Client: The target is a putative endonuclease from Fibrobacter.

Target sequence: MRFHNYYVYLLTTSDNSVFYTGVTNDLVRRIVEHKVHLNKGFTDKYNITKLVYYELFHNVDEAIKREKQLKRYPRTWKAHLIASMNAEWNDLSESIGVTKKIIESARNGIGVPGTSPGRQC

Starting nanobody: QVQLQESGGGLVQAGGSLRLSCTTSGFTSSIKIVSWFRQAPGEEREFVGAIYRSNGKTDYADSVKGRFTISRDNAKNTFYLQMNSLKTEDTAVYYCAALASSVRRPGRLEDYWGQGTQVTVSS

Modelled complex:
């Protein structure tokens, strides 16, 4: 039972102008995918790669419910959530283990085996 | 746990004014931001405006900016939505909501909602 983690997270642009809300069971991999633009779409088009907030869940249904809830929050509520854990609006990626080495490997497409992002999504 | 109750709704002619109240109770010291939303029949709930409890700063949706003002009375744990220059398209159920610290999970913020009050603007 306690073998699964789910993360609800907020990404933003470098100027904090546009937000993206997501849910994943592998936060590190998902953030790397966003930073190297492997998934075509909204976050790639607007360069939304700065991780500013996340919440951990051990139940997938609770995580999905929370993600839908956060998607409906207005900008002012999202900003307040971010400030509650991340007052400086820092990119939290390094603190969760998204290193420059991991990003560089993913960007080159020749990283460690099994780290070919996008193909596993 | 925070409870919110709206009041002051009713029928008003276009061009008129109305003031809604949101009375908060329970663990009111946990409240960080109070917001107003509205929902017209068949529409999704729409953000109207917000006020930060700590510094009184406000933010408004473009559709109401300049016509609506949010304020508070700290002594009464009450927040107000002053609506001026009302239009028929402002007809909706108005909700107040709070984003507050969770008692059970102090690092997590959660939303609490009132039951809503009807505002009807006739032409």
């Amino acid at each position: 039972m306690r073998f699964h983690n789910y993360y609800v997270y907020l990404l933003t642009t470098s100027d904090n102008s546009v937000f993206y809300t997501g849910v994943t069971n592998d936060l590190v991999r998902r953030i790397v995918e966003h930073k190297v633009h492997l998934n075509k779409g909204f976050t790639d088009k607007y360069n939304i790669t700065k991780l500013v907030y996340y919440e951990l869940f051990h139940n997938v249904d609770e995580a999905i419910k929370r993600e839908k809830q956060l998607k409906r929050y207005p900008r002012t509520w999202k900003a307040h959530l971010i400030a509650s854990m991340n007052a400086e609006w820092n990119d939290l990626s390094e603190s969760i283990g998204v290193t420059k080495k991991i990003i560089e490997s993913a960007r080159n497409g020749i990283g460690v085996p099994g780290t070919s992002p996008g193909r596993q999504c | 746990q925070v409870q919110l109750q709206e009041s002051g709704g009713g029928l008003v002619q276009a061009g008129g004014s109305l003031r809604l109240s949101c009375t908060t109770s329970g663990f009111t010291s946990s409240i960080k931001i109070v917001s107003w939303f509205r929902q017209a029949p068949g529409e999704e709930r729409e953000f109207v405006g917000a006020i930060y409890r700590s510094n009184g700063k406000t933010d408004y949706a473009d559709s109401v900016k300049g016509r609506f003002t949010i304020s508070r009375d700290n002594a009464k744990n009450t927040f107000y939505l002053q609506m001026n220059s009302l239009k028929t398209e402002d007809t909706a159920v108005y909700y107040c909501a709070a984003l507050a610290s969770s008692v059970r999970r102090p690092g997590r913020l959660e939303d609490y909602w009132g039951q809503g009050t009807q505002v009807t603007v006739s032409s």

Consultant: Every structure and every verdict on binding here is predicted by computation, not measured.

Client: Numbering each chain sequentially, what does p.Asn55Asp + p.Glu110Asp do for the nanobody?

Consultant: It far outperforms the starting design in silico and becomes the parent for what follows. In CDR3, Glu110 only grazes target Tyr73, whereas the shorter Asp110 forms a salt bridge with target Arg66 and a hydrogen bond to target Gln69. Binder Arg105 gains a salt bridge with target Glu55, though it also nears the like charge of target Arg66. Binder Asp111 adds a backbone hydrogen bond to target Tyr73, while binder Arg108 leaves target Phe57. CDR2 position 55 has no lasting contact either way, so Asp110 is the likelier cause, although it is not isolated.

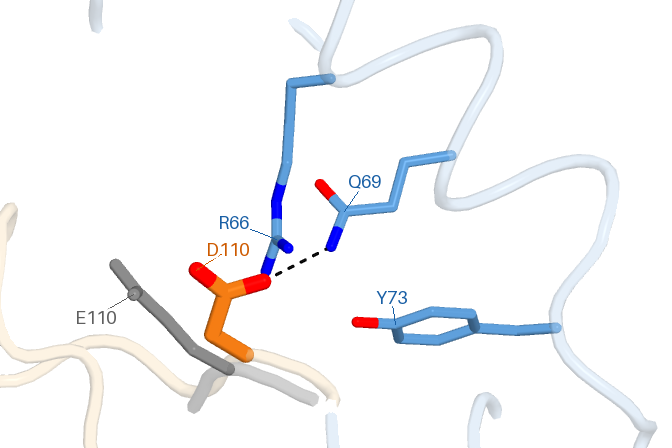
The p.Glu110Asp site, with the old side chain in gray, the new one in orange, and target Arg66, Gln69 and Tyr73 in blue. Dashes in these pictures mark polar contacts in a single prediction; a bond that most other predictions lack is treated as absent in the text.

Client: How does p.Leu99Phe + p.Arg104Asn compare with that parent?

Consultant: It underperforms badly in silico, and no reliable complex is predicted. In the parent's CDR3, Leu99 rests against target Tyr73, Trp77 and His80, and Arg104 pairs with target Glu62. Phenylalanine may crowd those rings, and neutral asparagine cannot keep a salt bridge.

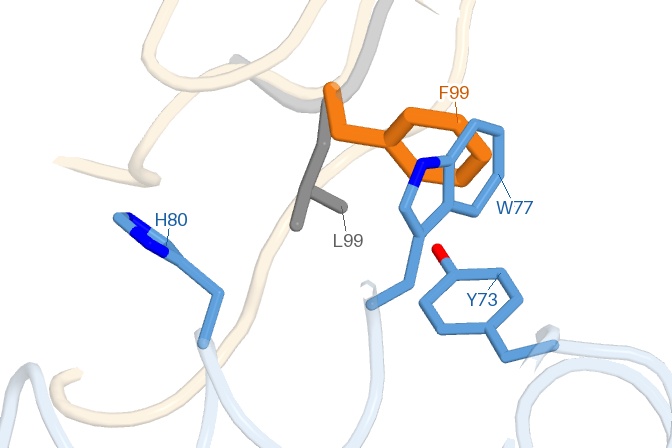
The p.Leu99Phe mutation overlaid on the parent's pose, beside target Tyr73, Trp77 and His80.

Client: What about p.Arg105His + p.Asp110His?

Consultant: This candidate underperforms the parent in silico. Binder His105 loses arginine's salt bridge to target Glu55 and its packing against Phe57 and Arg66. Binder His110 merely brushes target Arg66, Gln69 and Tyr73. Mostly neutral histidine probably replaces neither charge, and binder Arg108's new contacts with the target's Leu56 backbone and Phe57 apparently fail to compensate.

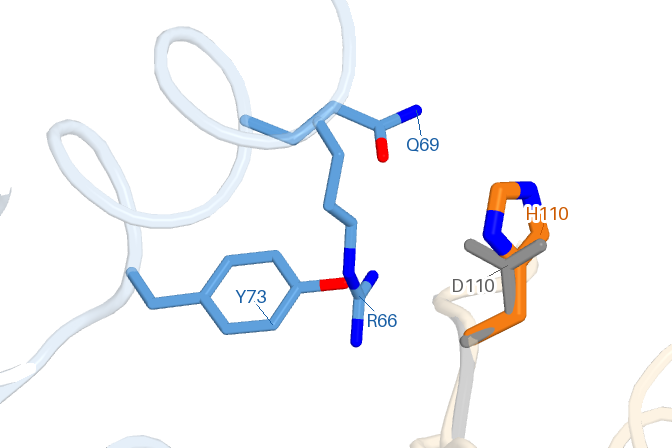
The p.Asp110His site with target Arg66, Gln69 and Tyr73.

Client: And p.Arg108Tyr + p.Leu109Phe?

Consultant: In silico it outperforms the parent by a wide margin, so both mutations carry forward. Binder Phe109 keeps the backbone hydrogen bond to target Arg66 and extends its packing from target Leu81 to His80 and Ser84. Binder Tyr108 lies against target Glu55, as arginine does. Binder Leu99 also reaches target Leu81, although binder Asp110 loses its bond to target Gln69 and framework Arg45 approaches the like-charged target Arg72. Fuller packing along the target helix may explain the gain, but the credit belongs to the pair.

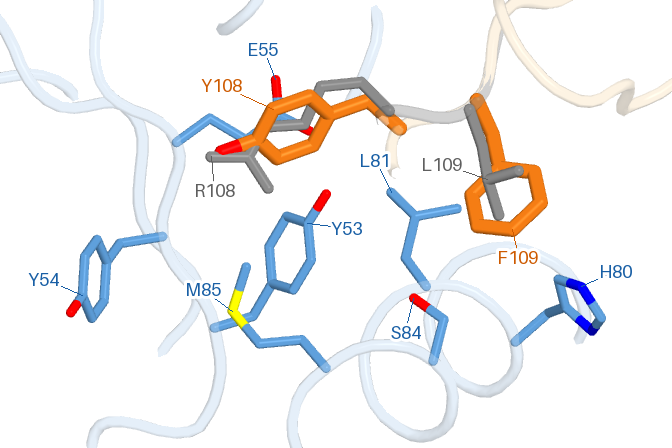
The p.Arg108Tyr + p.Leu109Phe sites with target residues including Glu55, His80, Leu81 and Ser84.

Client: How does p.Ile33Tyr + p.Arg104Lys fare?

Consultant: It greatly underperforms the new parent in silico, with no dependable placement on the target. Ile33 in CDR1 nestles against target Thr76, Trp77 and His80, where tyrosine may be too large. Binder Arg104 only skims target Glu62 in this parent and lysine keeps its charge, so suspicion falls more on position 33.

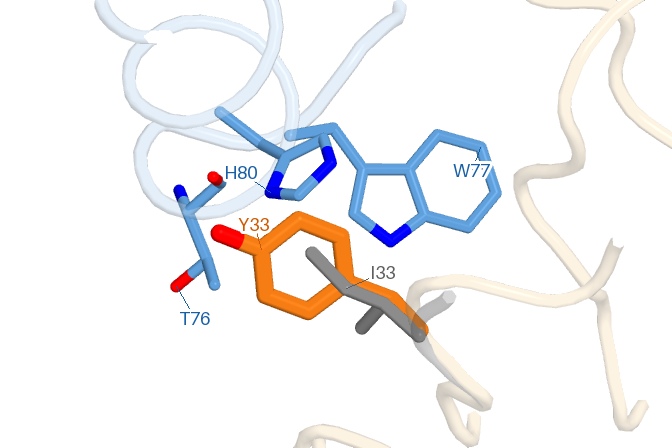
The p.Ile33Tyr mutation overlaid on the parent's pose, with target Thr76, Trp77 and His80.

Client: What happens with p.Lys32Leu + p.Asp110Phe?

Consultant: The candidate underperforms severely in silico, and its binding geometry is uncertain. The parent's CDR1 Lys32 leans on target His80, while its Asp110 pairs with target Arg66. Phenylalanine removes that negative charge and adds bulk, a plausible cost that cannot be separated from the effect of Leu32.

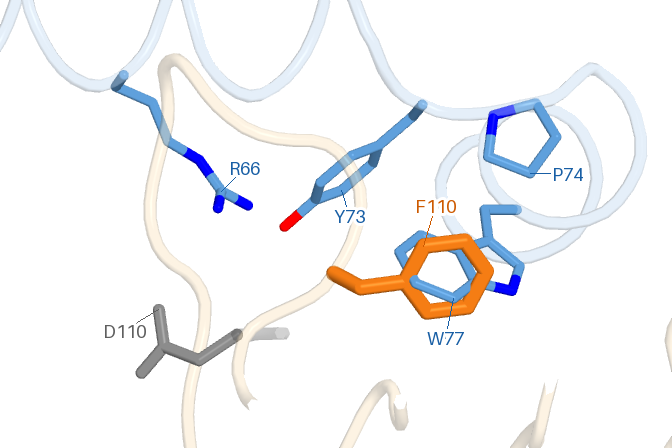
The p.Asp110Phe mutation placed on the parent's pose, near target Arg66, Tyr73, Pro74 and Trp77.

Client: What comes of p.Arg53Ser + p.Tyr108Phe?

Consultant: It underperforms the parent in silico. CDR2 position 53 has no stable contact before or after, and binder Phe108 still meets target Glu55 without the hydroxyl. Binder Asp111 loses its hydrogen bond to target Gln69, while binder Asp59 gains packing against target Thr76. That lost bond may matter, but contacts at the mutated sites do not explain the result.

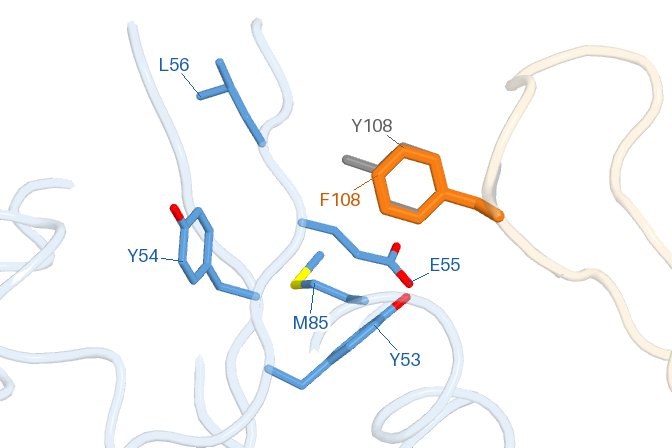
The p.Tyr108Phe site with target Tyr53, Tyr54, Glu55, Leu56 and Met85.

Client: And p.Ala98Ile + p.Tyr108His?

Consultant: The parent far outperforms it in silico, and no convincing complex emerges. Ala98 in CDR3 has only marginal contact with target Trp77, so branched isoleucine might disturb the loop itself. Histidine also offers a smaller ring where binder Tyr108 meets target Glu55. Either mutation could be responsible.

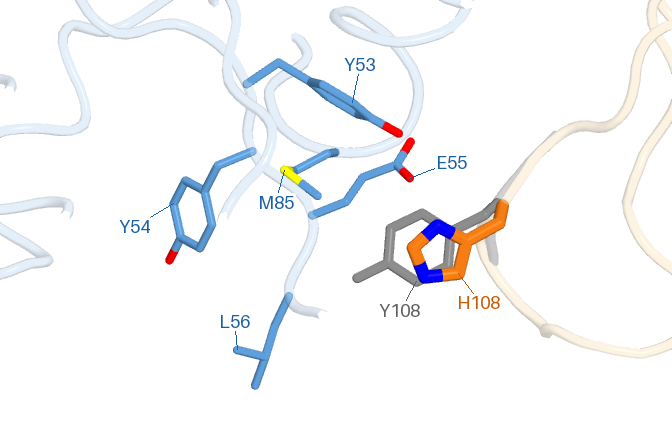
The p.Tyr108His mutation overlaid on the parent's pose, near target Tyr53, Tyr54, Glu55, Leu56 and Met85.

Client: How about p.Ala98Val + p.Gly107Arg?

Consultant: This pair underperforms in silico. Binder Val98 grazes target Trp77 just as alanine does, and Arg107 gives up glycine's faint contact with target Ser84. The contacts explain little here; perhaps small residues suit the shape of CDR3.

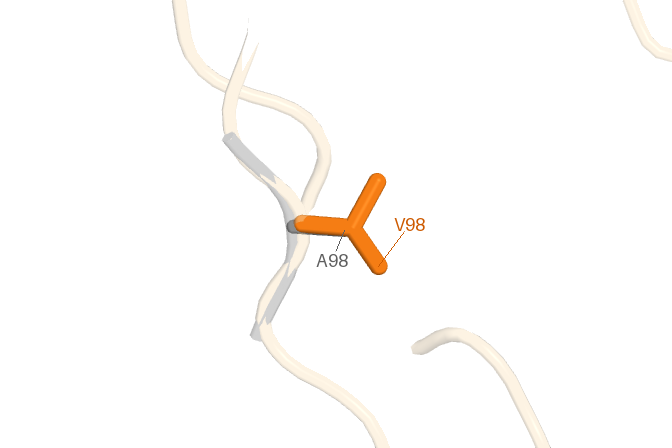
The p.Ala98Val site, with no target residue near enough to draw.

Client: Where does p.Lys32Ser + p.Phe109Leu land?

Consultant: It roughly ties in silico, so the parent stays. Binder Leu109 retains the backbone bond to target Arg66 and packing against Leu81, but loses target His80 and Ser84; binder Leu99 also leaves target Leu81. Meanwhile, binder Ser32 both touches and hydrogen-bonds to target His80, binder Tyr52 joins it there, and binder Asp110 regains its bond to target Gln69. Gains and losses may cancel.

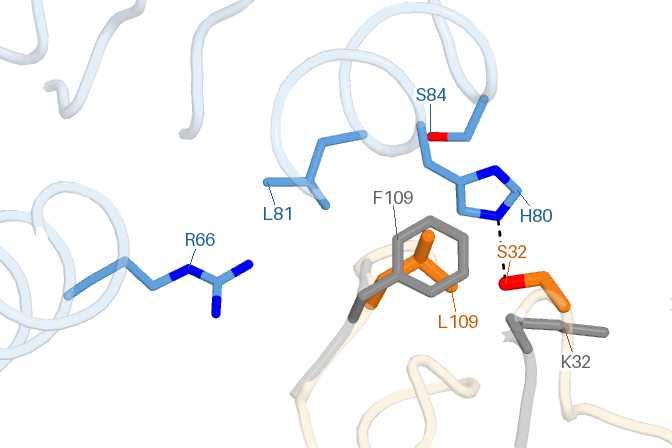
The p.Lys32Ser + p.Phe109Leu sites with target Arg66, His80, Leu81 and Ser84.

Client: And p.Lys32Leu + p.Phe109Asn?

Consultant: That combination underperforms heavily in silico. Binder Leu32 loses contact with target His80, and Asn109 keeps only the backbone bond to target Arg66. Small, polar asparagine seems a poor cover for target His80, Leu81 and Ser84. New contacts from framework Phe47 to target Thr76 and from binder Tyr108 to the target's Leu56 backbone do not rescue it.

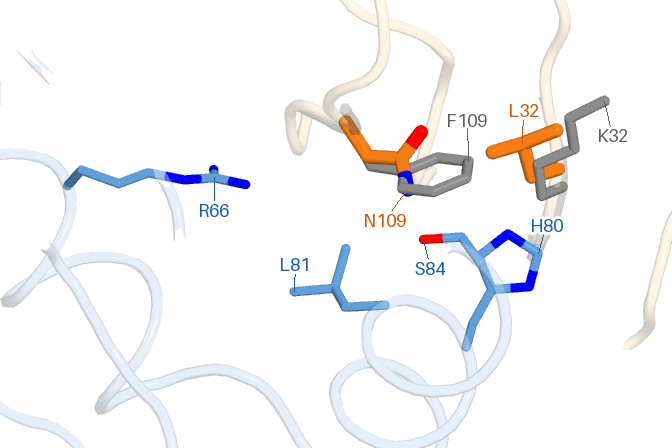
The p.Lys32Leu + p.Phe109Asn sites with target Arg66, His80, Leu81 and Ser84.

Client: What does p.Asp59Ser + p.Arg105Trp do?

Consultant: In silico, it underperforms by a long way. Ser59 in CDR2 loses aspartate's hydrogen bond to target Thr76. Binder Trp105 only skims target Glu62, abandoning arginine's contacts with target Glu55 and Phe57. The salt bridge from binder Asp110 to target Arg66 also disappears, suggesting that aromatic bulk cannot substitute for this charge network.

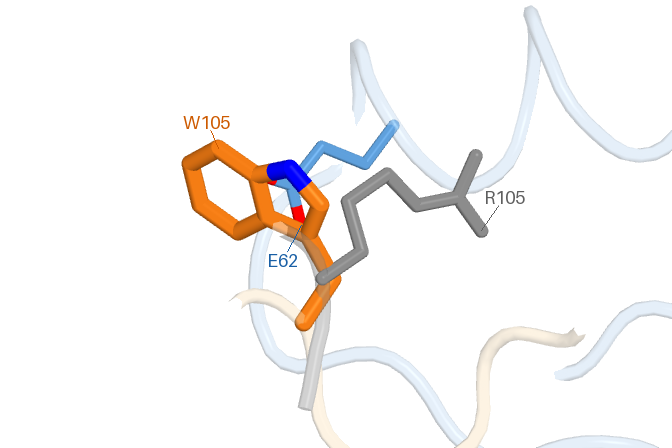
The p.Arg105Trp site near target Glu62, with the parent overlaid on the candidate's pose.

Client: What about p.Leu99Val + p.Phe109Tyr?

Consultant: It sharply underperforms in silico and has no trustworthy pose. The parent's Leu99 and Phe109 both press against target His80 and Leu81. Valine may be too short to fill that space, while tyrosine's hydroxyl may clash or lack a partner.

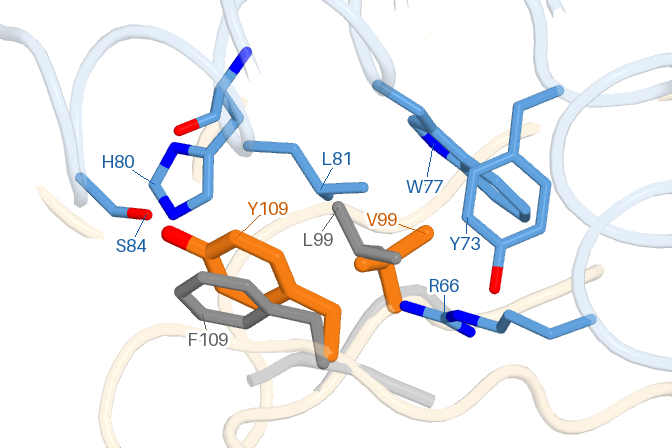
The p.Leu99Val + p.Phe109Tyr mutations on the parent's pose, with target Arg66, Tyr73, Trp77, His80, Leu81 and Ser84.

Client: How does p.Ala50Asn + p.Arg105Pro compare?

Consultant: The parent outperforms it by a large margin in silico. Asn50 in CDR2 turns a glancing contact with target Thr76 into packing and a hydrogen bond. Binder Pro105, however, loses the salt bridge to target Glu55 and the packing against Phe57, and may distort the loop. Those losses probably outweigh the new bond.

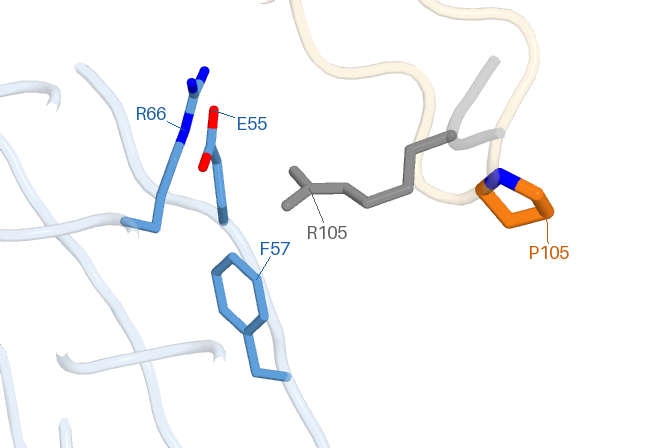
The p.Arg105Pro site with target Glu55, Phe57 and Arg66.

Client: And p.Lys32Leu + p.Asp111Glu?

Consultant: This candidate greatly underperforms in silico. Binder Leu32 keeps contact with target His80 this time. Glu111 in CDR3 still bonds to target Tyr73, but rests against Gln69 without aspartate's hydrogen bond. Binder Leu99 and Phe109 both lose target His80, though binder Tyr52 gains it. The longer acid may shift the loop, but Leu32 could contribute too.

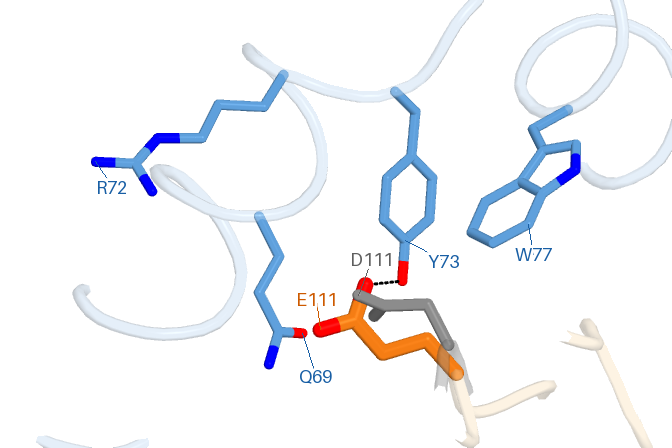
The p.Asp111Glu site with target Gln69, Arg72, Tyr73 and Trp77.

Client: What happens with p.Arg105Glu + p.Phe109Pro?

Consultant: It far underperforms in silico, with no reliable arrangement of the chains. Binder Glu105 would put a negative charge where arginine pairs with target Glu55. Binder Pro109 removes the aromatic ring covering target His80, Leu81 and Ser84, and could upset the backbone bond to target Arg66.

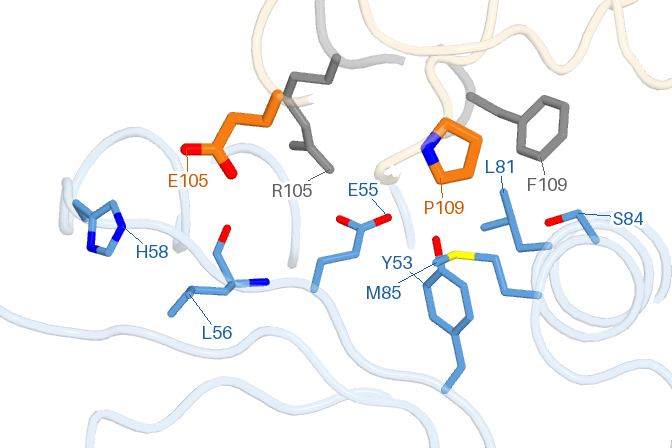
The p.Arg105Glu + p.Phe109Pro mutations on the parent's pose, with target residues including Glu55, Leu81 and Ser84.

Client: Which design is best overall?

Consultant: The one carrying p.Asn55Asp + p.Arg108Tyr + p.Leu109Phe + p.Glu110Asp. It far outperforms the start in silico, and its interface is predicted with confidence.

Its sequence: QVQLQESGGGLVQAGGSLRLSCTTSGFTSSIKIVSWFRQAPGEEREFVGAIYRSDGKTDYADSVKGRFTISRDNAKNTFYLQMNSLKTEDTAVYYCAALASSVRRPGYFDDYWGQGTQVTVSS

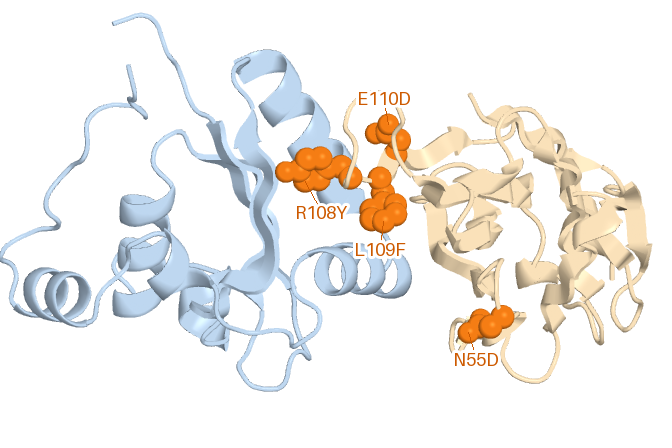
The whole final complex, with the target in pale blue, the binder in pale orange, and side chains that differ from the start as orange spheres.

Client: What does this target want from a binder?

Consultant: The predictions favor close packing around target Trp77, supplied by binder Ile33, Ser35, Phe37, Ala97, Leu99 and Trp113, with Ser35 also hydrogen-bonding to it. Beside target His80 and Leu81 they favor a hydrophobic binder residue at 109: phenylalanine, or leucine when accompanied by Ser32. Tyrosine is the preferred residue at binder position 108.

They also favor well-placed charges in CDR3: Arg105 for target Glu55, Asp110 for target Arg66, and Asp111 for target Gln69 and Tyr73.

They disfavor candidates that enlarge binder positions 33 or 98, resize Leu99, lengthen Asp111, put leucine at 32, remove the charges at 105 or 110, or place a polar residue or proline at 109. Because the mutations come in pairs, each single-position preference remains an inference.